# Substitutions in a minibinder against an SRPBCC domain-containing protein

The target was an SRPBCC domain-containing protein from Saccharomycetales.

Target sequence, possibly a single domain: MPLISETIEIDCDVQKVRKTFQNFINYSSWTAFIQTIEVTTPGKTQDTVSVGDELKVKVCLPKSKKESIFTPTVLENSESCFKWCGTLLSNYIFSGEHSFTFKQLENGSTEVIQSENFTGMLSSPIFMLIGEDTKEGFKLFNAALKQESEKKD

Starting binder: QLELIIDVIRIMARKKGMSKAEQRRIVREFLREVEEEEAAEEGAEEEEEEEEAEEGGGEARRRLERRRQQRRNRRLQRGLFRALRRIRRYRRAQ

Predicted starting complex, target first:
Amino acid sequence: MPLISETIEIDCDVQKVRKTFQNFINYSSWTAFIQTIEVTTPGKTQDTVSVGDELKVKVCLPKSKKESIFTPTVLENSESCFKWCGTLLSNYIFSGEHSFTFKQLENGSTEVIQSENFTGMLSSPIFMLIGEDTKEGFKLFNAALKQESEKKD
Amino acid sequence: QLELIIDVIRIMARKKGMSKAEQRRIVREFLREVEEEEAAEEGAEEEEEEEEAEEGGGEARRRLERRRQQRRNRRLQRGLFRALRRIRRYRRAQ
Repeated sequence: MPLISETIEIDCDVQKVRKTFQNFINYSSWTAFIQTIEVTTPGKTQDTVSVGDELKVKVCLPKSKKESIFTPTVLENSESCFKWCGTLLSNYIFSGEHSFTFKQLENGSTEVIQSENFTGMLSSPIFMLIGEDTKEGFKLFNAALKQESEKKD
Repeated sequence: QLELIIDVIRIMARKKGMSKAEQRRIVREFLREVEEEEAAEEGAEEEEEEEEAEEGGGEARRRLERRRQQRRNRRLQRGLFRALRRIRRYRRAQ
């Protein structure tokens, strides 16, 4: 059961980081790797999305430049965590649980952990194919989030 | 998603010792079979889709898109399992 995890410390408070992360409509101006997140459940927005809602997510792997669009389901949306699960064909074949956790640190900074857990019968071959590229993508997204979050409003 | 499925088929065939030519053949068979199934189903899909689009609004179109995706996923999954079975049964010459 492969796991990818990348951590970054962002020099602003958790509320600012969480708000920056959740403002999906602005992603095109600052993100890397995760290019867009769209809430597709009717009547829902980035501000009202909740567990069970559907997303449309576009990513671009940084090394291969391969683009992917998938439609995961939200598993958690709280102050400390945004998590979704995407499947390829079915969860028996392949699922990826993608998680962002946000923790307020005592020094005033925020710890962000971006992770993904690969499951299903094809988890190992898929990890072999895209694991390193995905790990690099996590680093680039985390760095972009840091830069955007630390900007003076 | 199709590109990732093709890459998985290739890597599993390579691990089983299949040559690049044999890998390409299995991928071509996978694609041909999925395309044939898609063509066979396409006529019924078009009729059903037109009727629902005419009767419903945004919700009907969204349900239609989910059903289209489900049908495509089933075709791809069947093709994937056929390809994996061929790989599992592969015997290296000599």

All structures and effects described here came from computational prediction, and none was measured.

Trial 1. The substitution E3->A, in the binder's helix 1, left predicted binding about the same. The glutamate had rested against target K66 and formed a salt bridge with it, whereas alanine made no lasting contact. Binder L4 also lost touch with target I126, and binder L80 with target I93. The salt bridge seemed dispensable, perhaps because binder D7 paired with the same lysine. The starting design remained the parent, the best design so far on which the next trial was built.

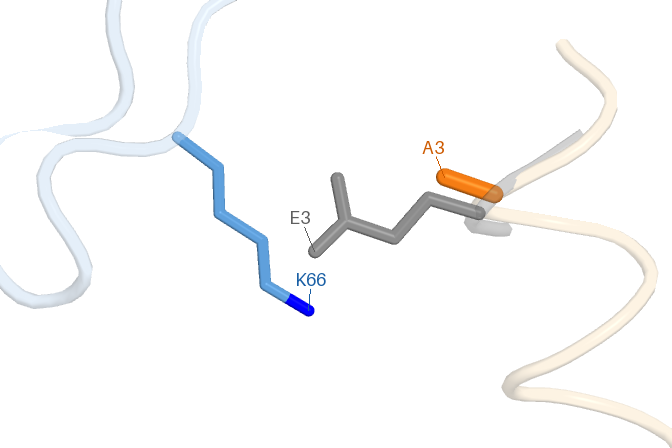
Binder E3->A beside target K66, with the old side chain in gray, the new one in orange and the target residue in blue. The close-ups each come from a single predicted structure, whose polar contacts are dashed; some don't hold up in repeat predictions, and the text doesn't count them.

Trial 2. In helix 3, L84->A was predicted to weaken binding and was dropped. The leucine had only grazed target M121, and alanine had no steady contact, although binder L80 now reached target L122. So light a contact hardly explained the result. The leucine may also have supported the binder's own packing.

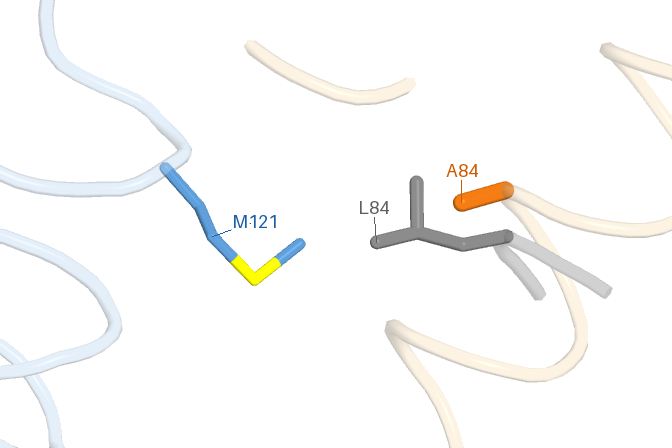
Binder L84->A with target M121.

Trial 3. L76->F, also in helix 3, made little difference to predicted binding, and the parent was kept. Both side chains lay against target L89. The aromatic ring found no new partner, suggesting that leucine already supplied the nonpolar surface useful here.

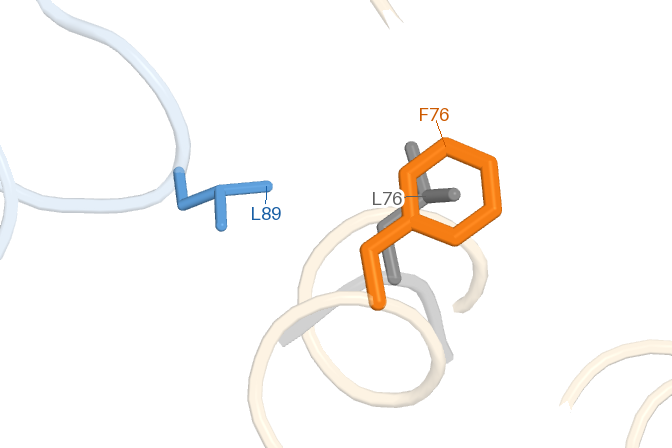
Binder L76->F with target L89.

Trial 4. With V8->M in helix 1, predicted binding weakened sharply. Methionine met the same hydrophobic patch as valine: target L122, P125, I126 and L129. Nearby, however, binder L4 lost target I126 and binder I11 lost target M128. The longer side chain may have held its neighbours away from the surface. Valine stayed.

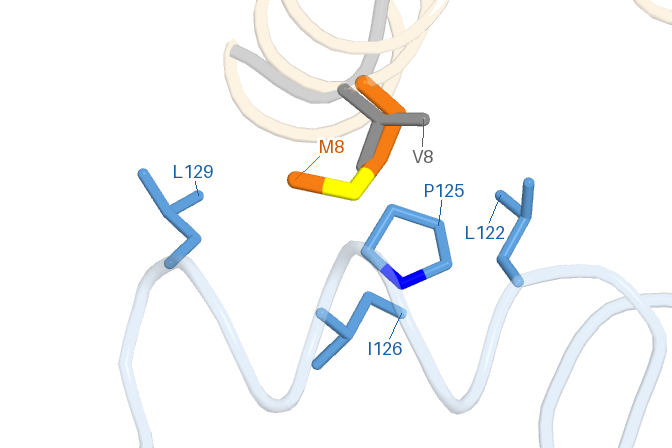
Binder V8->M with target L122, P125, I126 and L129.

Trial 5. The helix 3 substitution L80->M was predicted to weaken binding greatly and was discarded. Leucine had sat against target I93, while methionine kept that contact and added target L89 and L122. The contacts did not account for the penalty, though a flexible methionine can cost more to hold in place than a leucine.

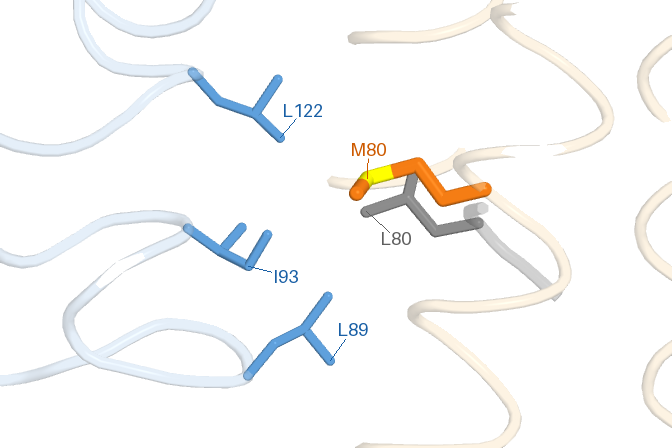
Binder L80->M with target L89, I93 and L122.

Trial 6. R62->F, earlier in helix 3, was predicted to strengthen binding. Arginine had no stable partner on the target, but phenylalanine settled against the target's loop residues T40, T41 and P42 and its strand residue E54. Binder E59 also gained contact with P42, and binder R66 came against E54 and formed a salt bridge. An aromatic ring can cover the nonpolar parts of proline and threonine, and here it probably anchored a further stretch of the helix. This design became the parent.

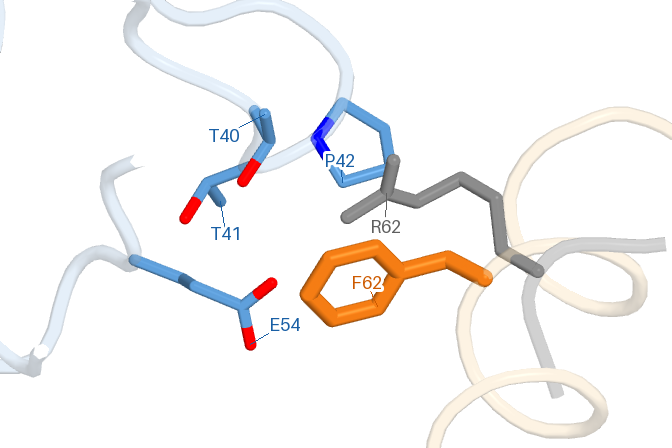
Binder R62->F with target T40, T41, P42 and E54.

Trial 7. L80->M, now made on the parent carrying F62, again weakened predicted binding greatly. As before, methionine touched target L89 and L122 as well as I93. Binder Q77 lost its hydrogen bond to target S90, and binder R66 lost its packing against target E54. A penalty in both backgrounds suggested a poor fit of methionine itself, and leucine was retained.

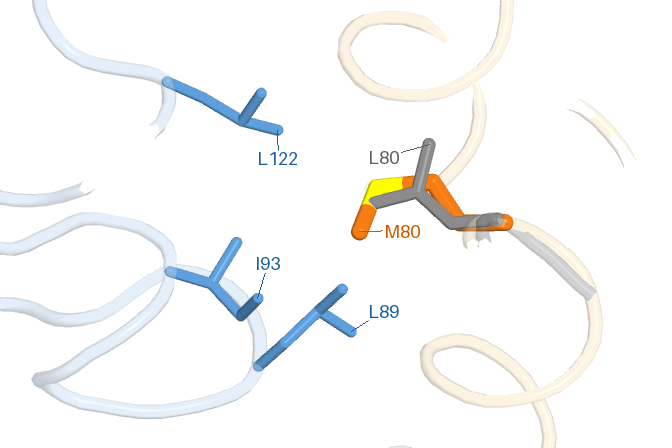
Binder L80->M with target L89, I93 and L122.

Trial 8. Predicted binding was essentially unchanged by V8->A. In this parent, valine lay against only target L122, while alanine touched L122 and P125. Binder I11 and M12 also reached P125, although binder E59 lost target P42. The smaller side chain may have let helix 1 settle closer, making up for its reduced surface. The parent kept valine.

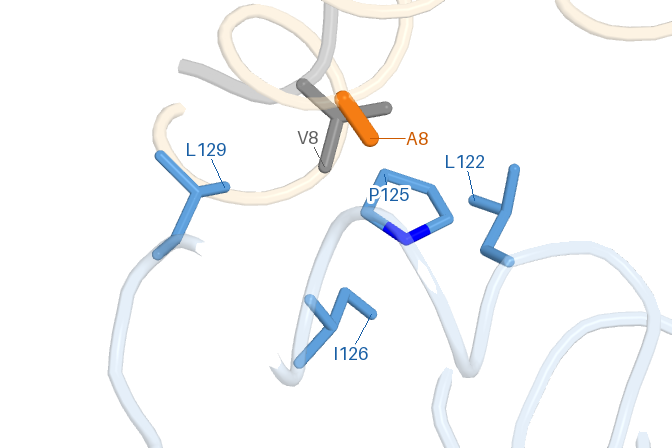
Binder V8->A with target L122, P125, I126 and L129.

Trial 9. L80->I was predicted to weaken binding and was not carried forward. Isoleucine contacted target L89 in place of I93. Further along the helix, binder E59 and R66 lost their packing against target P42 and E54, respectively. Isoleucine matches leucine in size but branches closer to the backbone. Together with the methionine trials, this suggested that position 80 needed a particular shape as well as hydrophobicity.

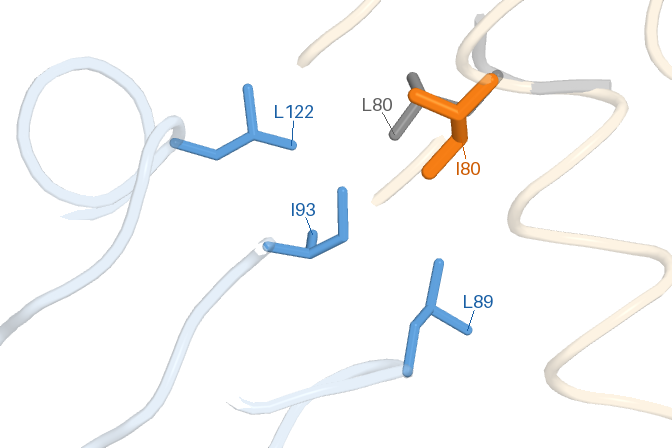
Binder L80->I with target L89, I93 and L122.

Trial 10. After V8->L, predicted binding was weaker, so the parent stood. Leucine exchanged valine's contact with target L122 for P125, I126 and L129, and binder L4 lost I126, as it had with methionine at position 8. Since alanine was tolerated and both larger residues were penalized, space here appeared limited.

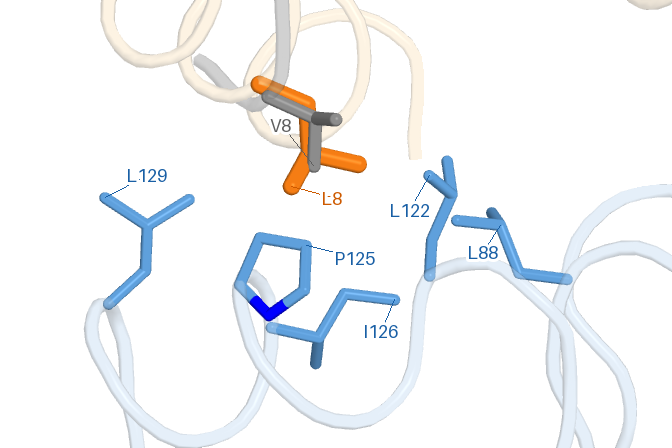
Binder V8->L with target L88, L122, P125, I126 and L129.

Trial 11. Q1->L, in the loop at the binder's N terminus, caused a large drop in predicted binding and was set aside. Either side chain lay against target L88, but with leucine, binder I5 lost its own contact with L88. Binder E59 and R66 also stopped packing against target P42 and E54. Pairing hydrophobic residues is often favorable, yet here it may have shifted how the binder sat. The local contacts left the size of the effect unexplained.

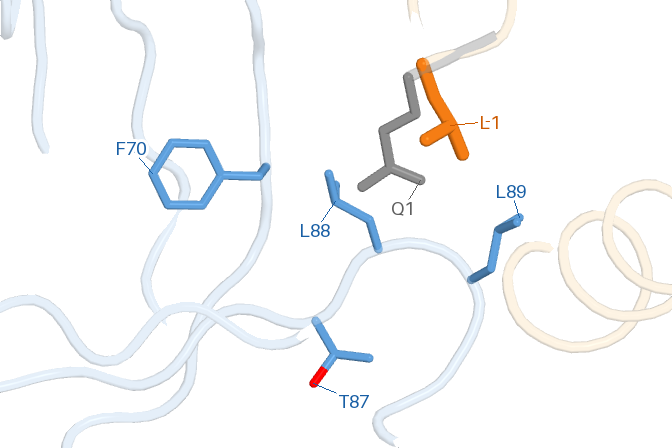
Binder Q1->L with target F70, T87, L88 and L89.

Trial 12. R66->K in helix 3 was predicted to leave binding much as it was. Lysine kept the salt bridge to target E54 without arginine's packing against it, and binder Q1 gained a hydrogen bond to the backbone of target I69. Either positive side chain seemed able to serve here. Arginine remained in the parent.

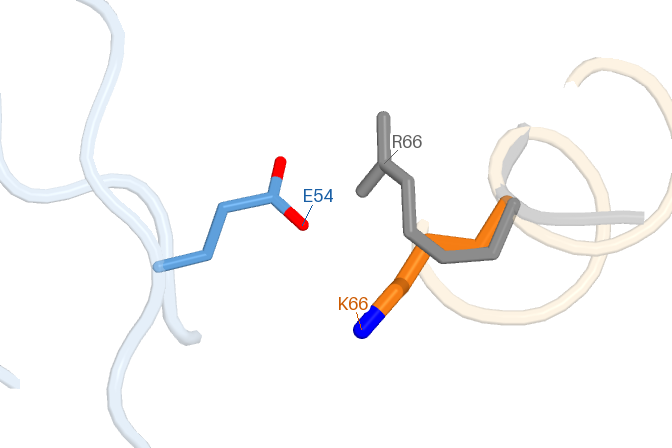
Binder R66->K with target E54.

Trial 13. No clear change in predicted binding followed N73->D in helix 3, and the parent was kept. Aspartate rested against target L89 as asparagine had, while binder R66 lost its packing against target E54. Aspartate closely resembles asparagine in size and shape, which may have mattered more here than its charge.

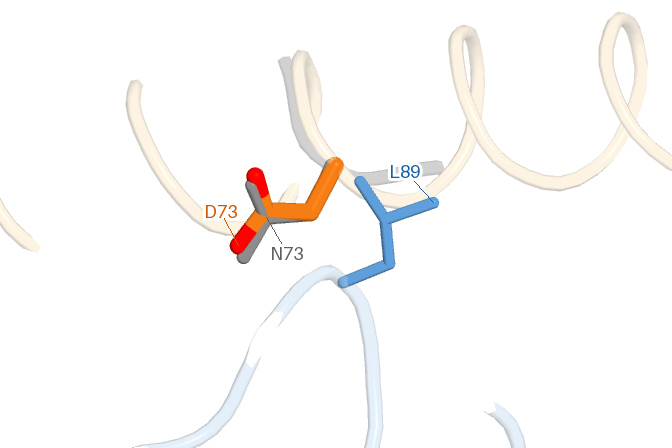
Binder N73->D with target L89.

Trial 14. At the same position, N73->Q weakened predicted binding. Glutamine still lay against target L89 and added a hydrogen bond to its backbone. However, binder Q77 lost its hydrogen bond to target S90, and binder F81 lost contact with target Y92. Accommodating the extra methylene may have cost more nearby than the new bond returned. Asparagine stayed.

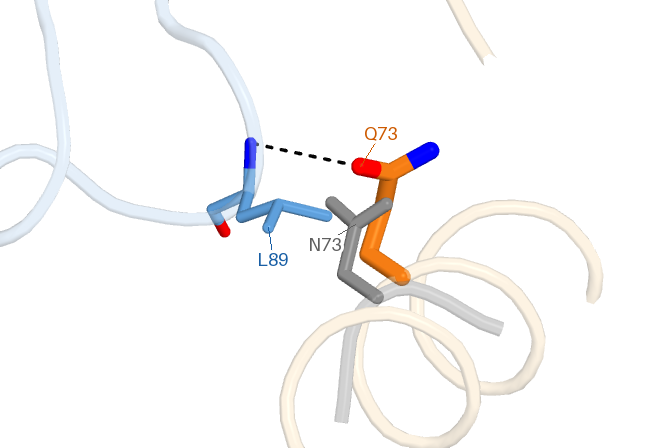
Binder N73->Q with target L89.

Trial 15. I11->Y in helix 1 was predicted to strengthen binding and was adopted. Isoleucine had touched target M128 and L129, whereas tyrosine lay against P125 and L129, and binder D7 lost its contact with L129. The broad ring may have fitted the proline and leucine of this target helix more closely, though the exchange of contacts did not establish why it helped.

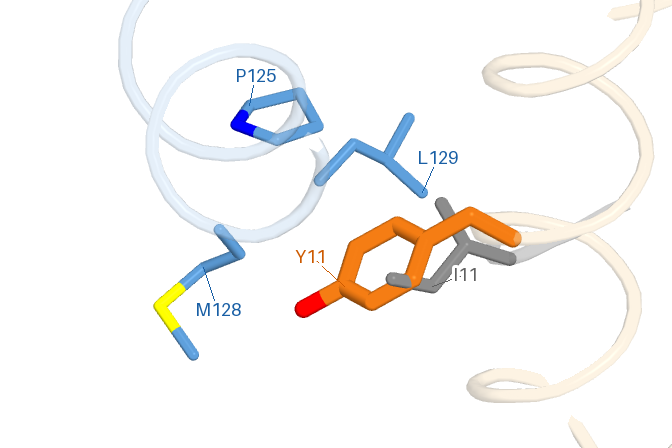
Binder I11->Y with target P125, M128 and L129.

The best design overall carried R62->F and I11->Y. Its interface was modelled with confidence, and it was predicted to bind more strongly than the starting binder.

Final binder: QLELIIDVIRYMARKKGMSKAEQRRIVREFLREVEEEEAAEEGAEEEEEEEEAEEGGGEARFRLERRRQQRRNRRLQRGLFRALRRIRRYRRAQ

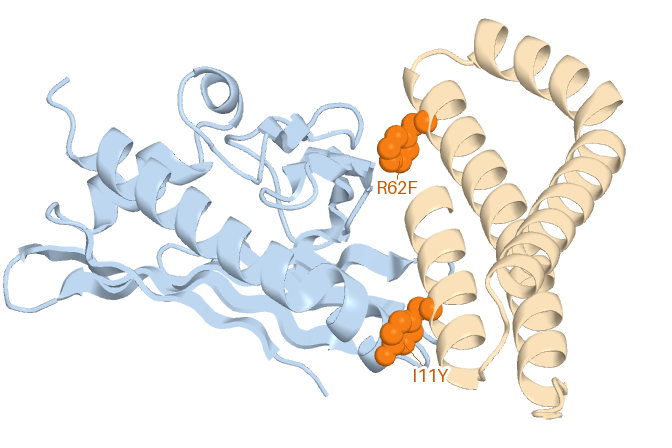
The final complex, with the target in pale blue, the binder in pale orange and the side chains from I11->Y and R62->F as orange spheres.

For this target, the predictions favored a largely hydrophobic interface carried by binder helices 1 and 3. At the N terminus and along helix 1, binder Q1, L4 and I5 gathered around target L88, while binder V8 and Y11 covered the patch from target L122 to L129. Position 8 suited a small side chain, and position 11 did better with tyrosine. Acidic binder residues E3 and D7 paired with target K66, although E3 was replaceable.

On helix 3, binder N73, L76, Q77, L80 and F81 lined the target loop from L89 to I93. The predictions favored leucine at 80 and 84 and a short polar residue at 73, and accepted leucine or phenylalanine at 76. Phenylalanine at 62 extended the interface to target T40, T41 and P42, with either arginine or lysine at 66 facing target E54.

The changes to avoid, according to the predictions, were methionine or leucine at binder position 8, methionine or isoleucine at 80, glutamine at 73, alanine at 84 and leucine at 1. Several of these reached new target partners and still weakened predicted binding, so an added contact was best judged alongside what happened to its neighbours.